# A nanobody against a GNAT family acetyltransferase

The target is an acetyltransferase (GNAT) family protein from *Dielma fastidiosa*.

Target sequence: MQRFKMNDEINFDEVVDLYKMAGWQEYCKNLENLRFSFNNSQVKLAVYQDHHCVGFLRALTDYTSIFLIQDLLVHPLYQNRGIGSQLLAKIDEMYPRIRQKQLLCDAVMELKKFYEKNGYVEVGSYNMCSYIKLK

Starting nanobody, numbered sequentially along the chain: QVQLQESGGGLVQAGGSLRLSCAASGIIIDDVVLAWYRQTPGKQRERIAIITADGLSDYVDSVKGRFTISRDDAKNTMYLQMNSLIPEDTAVYYCNLFFNERPRLIQFWGRGTQVTVSS

Predicted complex (target, then binder):
């Protein structure tokens, strides 16, 4: 039975297990930093099936101008069931008036198709670019 | 070069058991996620079992309780213990290794080993 949980309803340890299952081991090496990031994210949304967190979205937002999706994870054994699109659709339902929603993802065809299906467009299509500085 | 090599496949009677192994070379597996997939002819490859670097495992319903994934990081090898096999388990089994190294997902595949379960 599928159920959405938000913000304070979400058990951090269950989210950590999802990060591990999805291969984000580097984030899990410093759980204090991950918990700090979790606690300082204004929007957290999770999907539960059979008492397990199978999908999670974490975002930073000022609630008006920008919504930055930092993490969107789906449990590898539950992929291709629409969970990722359900998370994005729920965000659109909850925050229909924010001017920009954006994210950074791997440049692979599967993710390109996924995000385009959900209404996202590569910034280059708007004659814009994005700059990143990595540590 | 990273290489994954499966072994332990073969023909087995229904109700029997097999243990698959996947030996990795060119990478140390102690910090990666490991998975087993299977594929029957004409169908897409299905992820059936997954185990994290710290030993947390999960399974699809069709194999839960019958299959056990494990890892031996000292031997750079993972295993799939397959008990109570049924003809529907007949497939090519692939080992898979993945981890995220921002900004990209890195993964490697084995070449597969055939498992055939006779009735």
């Amino acid at each position: 039975m599928q159920r959405f949980k938000m913000n304070d309803e979400i058990n951090f340890d269950e989210v950590v297990d999802l990060y591990k299952m999805a291969g984000w081991q580097e984030y899990c090496k410093n759980l204090e930093n991950l918990r700090f990031s979790f606690n300082n994210s204004q929007v957290k949304l999770a999907v539960y099936q059979d008492h397990h967190c199978v999908g999670f979205l974490r975002a930073l937002t000022d609630y008006t101008s920008i919504f930055l999706i930092q993490d969107l994870l789906v449990h590898p054994l539950y992929q291709n069931r629409g969970i990722g699109s359900q998370l994005l659709a729920k965000i659109d339902e909850m925050y229909p008036r924010i001017r920009q929603k954006q994210l950074l993802c791997d440049a692979v065809m599967e993710l390109k198709k996924f995000y385009e299906k959900n209404g996202y467009v590569e910034v280059g299509s708007y004659n814009m670019c994005s700059y990143i500085k990595l540590k | 070069q990273v290489q994954l090599q499966e072994s332990g496949g073969g023909l087995v009677q229904a109700g029997g058991s097999l243990r698959l192994s996947c030996a990795a070379s060119g990478i140390i597996i102690d910090d990666v996620v490991l998975a087993w997939y299977r594929q029957t002819p004409g169908k897409q490859r299905e992820r059936i079992a997954i185990i994290t670097a710290d030993g947390l495992s999960d399974y699809v319903d069709s194999v839960k309780g019958r299959f056990t994934i494990s890892r031996d990081d000292a031997k750079n090898t993972m295993y799939l213990q397959m008990n109570s096999l049924i003809p529907e388990d007949t497939a090519v089994y692939y080992c898979n290794l993945f981890f995220n190294e921002r900004p990209r997902l890195i993964q490697f595949w084995g070449r597969g080993t055939q498992v055939t379960v006779s009735s």

All structures and effects on binding described here are computer predictions, not measurements.

## The target's Met21 and the surrounding surface

The first variant, I50S/F98Y, sends computed binding far down. In the starting design, the binder's Ile50 in CDR2 rests against target Met21, Pro76 and Leu77, while Phe98 in CDR3 covers target Ala22 and Gly23. The variant cannot be placed reliably on the target. Serine removes hydrophobic bulk and tyrosine adds a hydroxyl that may not fit, so either could be responsible. The starting design remains the current lead.

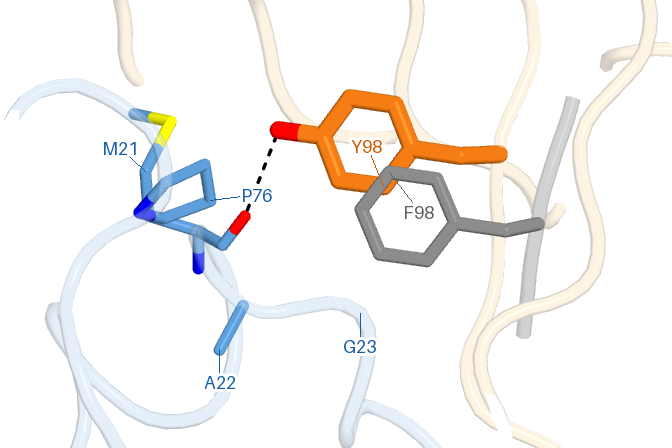
F98Y is shown with target Met21, Ala22, Gly23 and Pro76, with the old side chain gray, the new one orange and target residues blue. Each close-up shows one of several predicted models, with close polar atoms joined by dashes; only those that persist from model to model count as bonds in the text.

With S57M, computed binding is about the same. Serine and methionine at this CDR2 position both only graze target Met21, and the neighboring binder residue Leu56 loses its packing on Met21. The longer side chain finds nothing new to grip and is not kept.

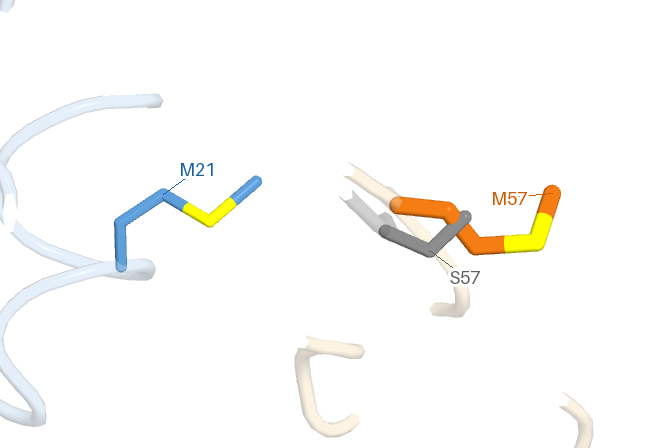
S57M is shown with target Met21.

D31I is expected to be a weaker binder and is dropped. The binder's Asp31 in CDR1 forms a salt bridge with target Lys29, but also lies near the like charge of target Glu26. Isoleucine would remove both attraction and repulsion. Its placement is uncertain, but the result suggests that the aspartate helps on balance.

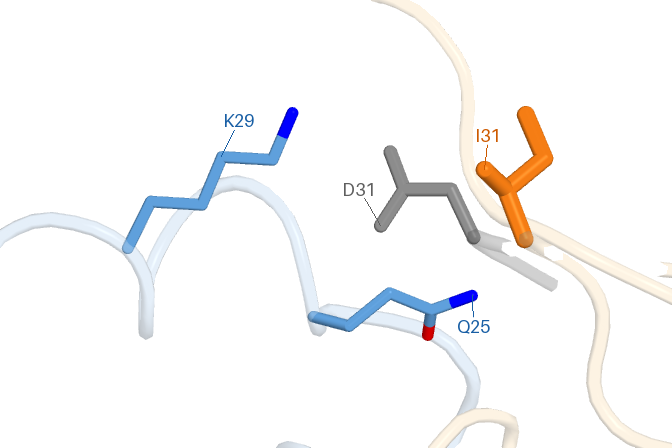
D31I is shown with target Gln25 and Lys29.

The modelled interaction gets weaker with S57A/D58N. In the current lead, Ser57 is peripheral, whereas Asp58 in CDR2 hydrogen-bonds to target His75 and lies against His75 and Leu77. No dependable binding geometry emerges for the variant. Uncharged asparagine may be a poorer partner for histidine, although the alanine could also contribute. Neither change is kept.

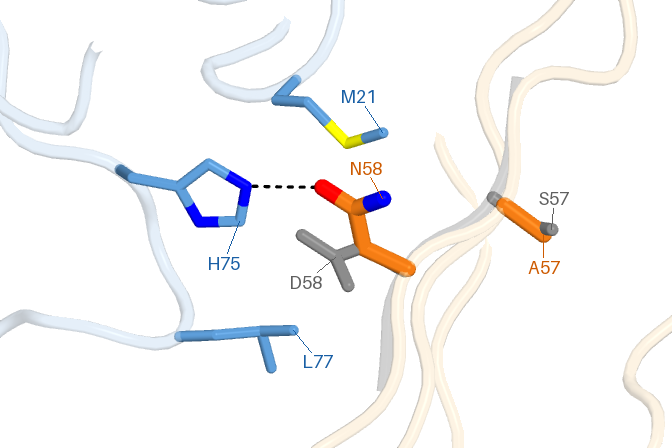
D58N and S57A are shown with target Met21, His75 and Leu77.

A53Y/L56M performs much like the current lead in silico. In CDR2, Ala53 only brushes target Gln25, while Tyr53 reaches far enough to pack against Gln25 and Lys20. Met56 keeps the leucine's contacts with target Asp17 and Met21 and adds Lys20. The extra contact brings no predicted gain, perhaps because these polar target side chains offer little hydrophobic surface. The lead is unchanged.

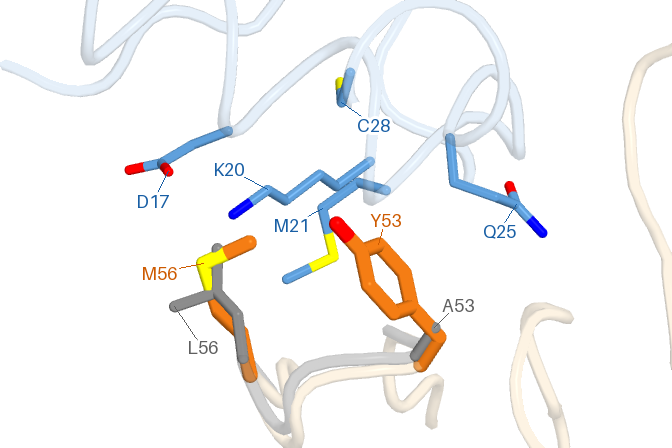
L56M and A53Y are shown with target Asp17, Lys20, Met21, Gln25 and Cys28.

## The helical stretch around the target's Lys20

D54L/P103Q underperforms badly in silico and is set aside. The binder's Asp54 in CDR2 lies against target Lys20 and forms a salt bridge with it, which leucine cannot do. Pro103 in CDR3 hardly reaches target Asp106, though its ring may constrain the loop. The variant's position on the target is unresolved. Losing the charge pair is a plausible cause, but it cannot be separated from losing the proline.

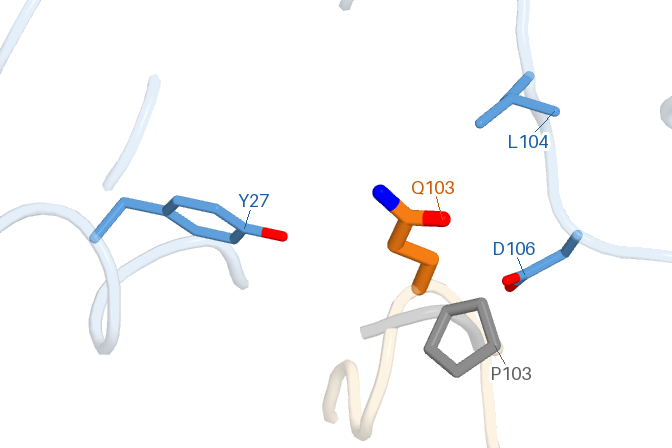
P103Q is shown with target Tyr27, Leu104 and Asp106.

Computed binding drops sharply with T52L, so threonine stays. The binder's Thr52 in CDR2 sits against target Lys20 and Met21, and the leucine variant has no trustworthy placement. Leucine might seem a good partner for methionine, but it is longer than threonine and lacks its hydroxyl, so it may not fit the space.

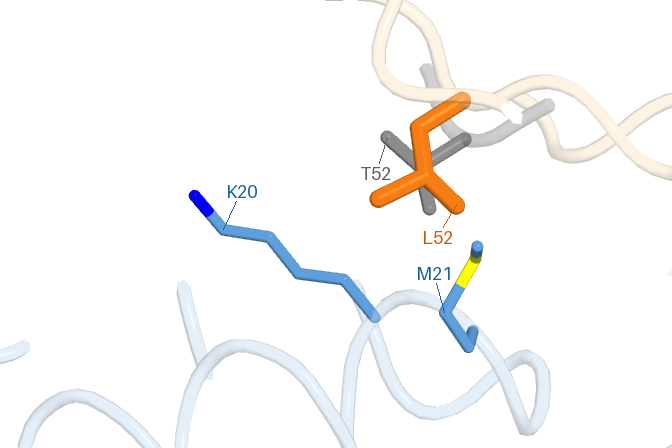
T52L is shown with target Lys20 and Met21.

Y59L/F98H is expected to be a much weaker binder and is not carried forward. The binder's Tyr59 in CDR2 makes only glancing contact with target Leu77. Histidine at 98 puts a smaller, more polar ring in place of the one covering target Ala22 and Gly23, which could suit that surface poorly. The predicted complex is too uncertain to confirm this, and the loss of Tyr59 may matter too.

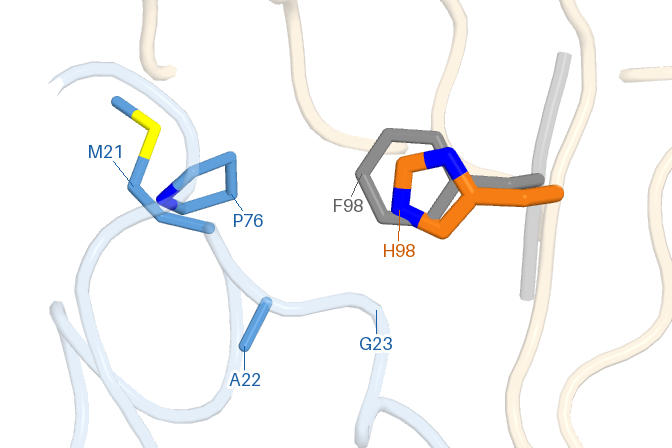
F98H is shown with target Met21, Ala22, Gly23 and Pro76.

With T52Q, the modelled interaction gets far weaker. Threonine's packing on target Lys20 and Met21 again gives way to an ill-defined complex. Polar glutamine and nonpolar leucine both fare poorly here, which points to size or shape more than polarity. The compact, beta-branched threonine is retained.

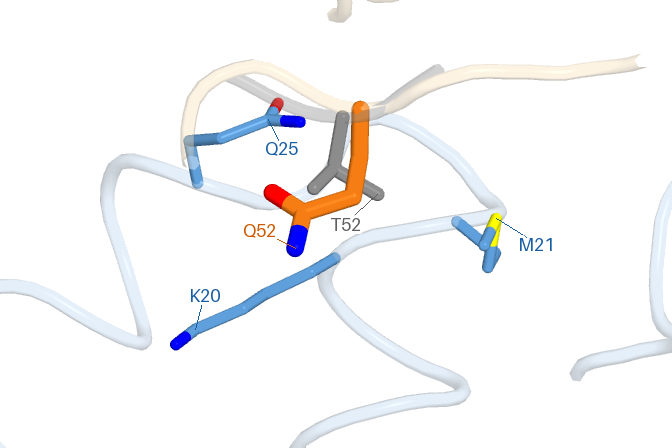
T52Q is shown with target Lys20, Met21 and Gln25.

V33I brings a large fall in computed binding. The binder's Val33 in CDR1 only skims target Lys20, Met21 and Gly23, yet with one extra methylene group the nanobody can no longer be placed with confidence. Such light contacts do not explain the result, though crowding of the target helix or the binder's own loops is possible. Valine stays.

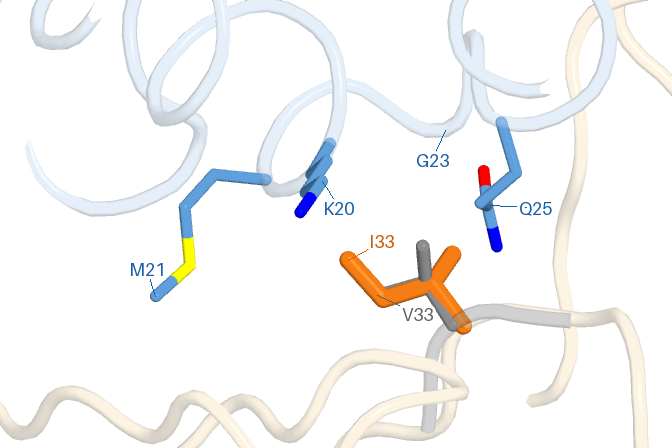
V33I is shown with target Lys20, Met21, Gly23 and Gln25.

## CDR3 and the target surface it faces

F99Y leaves the modelled interaction essentially unchanged. Either ring at this CDR3 position sits at the fringe of target Gly23, and the added hydroxyl finds no target partner. Elsewhere, the binder's Arg102 loses its hydrogen bond to target Tyr27 with no evident net cost. The starting design is still the current lead.

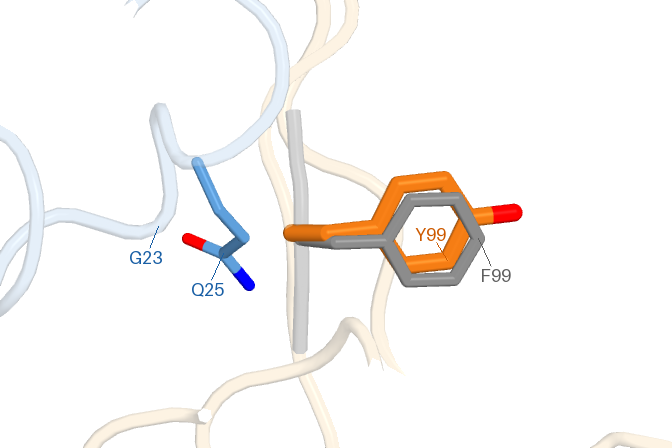
F99Y is shown with target Gly23 and Gln25.

R104Y underperforms in silico and is discarded. The binder's Arg104 packs against target Asp106 and shares a backbone hydrogen bond with it. Tyrosine could in principle keep a backbone bond, but the variant yields no reliable arrangement. Arginine's flexibility, or its positive charge near the aspartate, may suit this spot better than a rigid ring.

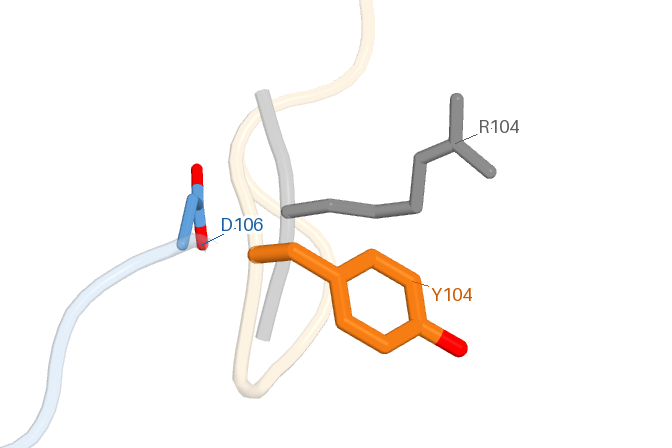
R104Y is shown with target Asp106.

Computed binding goes down steeply with I50V/F98D, and neither change is kept. Valine trims the binder side chain that meets target Met21, Pro76 and Leu77. Aspartate replaces the ring over target Ala22 and Gly23 with a charge that would be costly to bury. Where the variant sits is uncertain, and as in the earlier pairs involving position 98, neither change can be singled out.

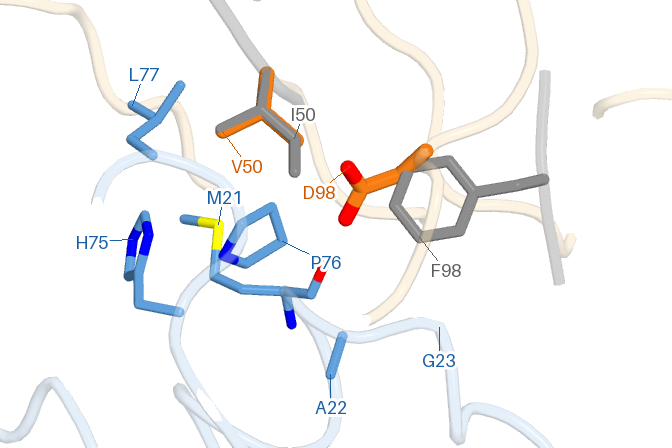
F98D and I50V are shown with target Met21, Ala22, Gly23, His75, Pro76 and Leu77, with the variant laid onto the earlier design's pose.

N100K/R102F outperforms the starting design in silico and becomes the current lead. The binder's Lys100 keeps the backbone-to-backbone hydrogen bond with target Gly23 and the packing on Trp24, but loses the asparagine's hydrogen bond to the Ala22 backbone and its packing on Gly23.

At position 102, arginine lies against target Trp24 and Tyr27, hydrogen-bonds to Tyr27 and forms a salt bridge with Asp71. Phenylalanine gives these up and settles on target Leu104 and Leu134. Elsewhere, binder Val33 now packs on target Gly23, and binder Asp58 on target Met21. Burying a ring against leucines could outweigh the lost polar contacts, but the gain belongs to the pair of changes.

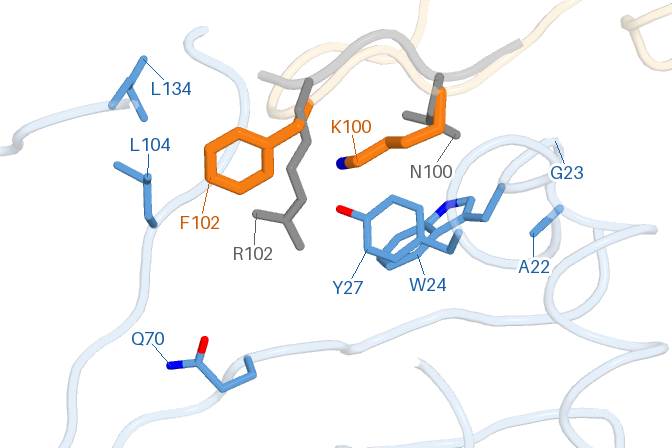
R102F and N100K are shown with target Ala22, Gly23, Trp24, Tyr27, Gln70, Leu104 and Leu134.

Adding P103K to that lead makes the modelled interaction stronger, and the change is kept. The binder's Pro103 has only faint contact with target Cys105 and Asp106. Lysine packs along target Leu104 and Cys105 and hydrogen-bonds to the backbone of Gln70. Its long hydrocarbon stem and terminal amine seem well matched to a nonpolar surface with a backbone partner nearby. The earlier glutamine here came with D54L and a different CDR3, so it offers no clean comparison.

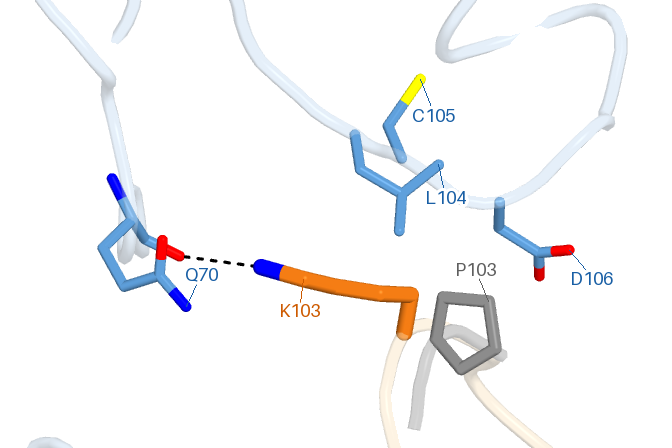
P103K is shown with target Gln70, Leu104, Cys105 and Asp106.

## What this target wants from a binder

The best design overall carries N100K/R102F/P103K. It is expected to be a much stronger binder than the start, and its interface is predicted with moderate confidence.

Final nanobody: QVQLQESGGGLVQAGGSLRLSCAASGIIIDDVVLAWYRQTPGKQRERIAIITADGLSDYVDSVKGRFTISRDDAKNTMYLQMNSLIPEDTAVYYCNLFFKEFKRLIQFWGRGTQVTVSS

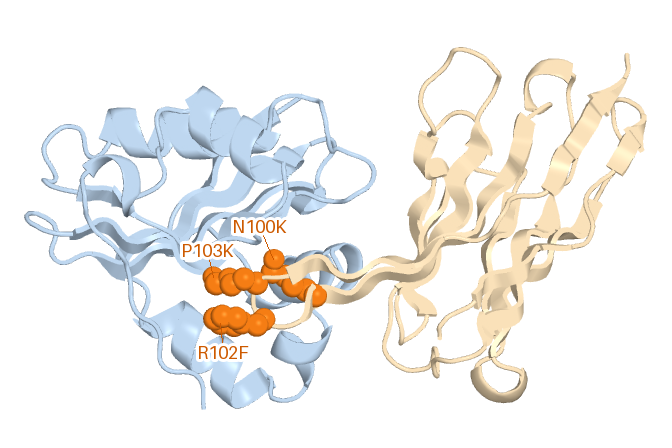
The whole final complex is shown with the target pale blue, the binder pale orange and the side chains that differ from the start as orange spheres.

The predictions favor a close, largely hydrophobic fit around target Met21, Ala22, Gly23, Pro76 and Leu77. The binder supplies it with Ile50, Leu56 and Phe98, joined by framework Arg47 and the compact Val33 and Thr52. The evidence for small side chains at 33 and 52 comes from single changes, while that for Ile50 and Phe98 comes only from pairs.

Around this patch, the predictions favor keeping the binder's aspartates: Asp31 for target Lys29, Asp54 for Lys20 and Asp58 for His75. Only Asp31 is tested alone.

In CDR3, they favor an aromatic ring at 102, which in the final design meets target Leu104, Ile132 and Leu134, and a long lysine at 103 reaching the Gln70 backbone. Lys100, introduced together with Phe102, holds a backbone bond to target Gly23. Binder Arg104 packs on target Asp106, and binder Leu105 shares a backbone hydrogen bond with it.

The changes to avoid are larger side chains at 33 or 52, a hydrophobic replacement for Asp31, tyrosine at 104 and, more tentatively, smaller residues at 50 or more polar ones at 98. The extra bulk tried at the binder's peripheral positions 53, 57 and 99 brings no predicted benefit.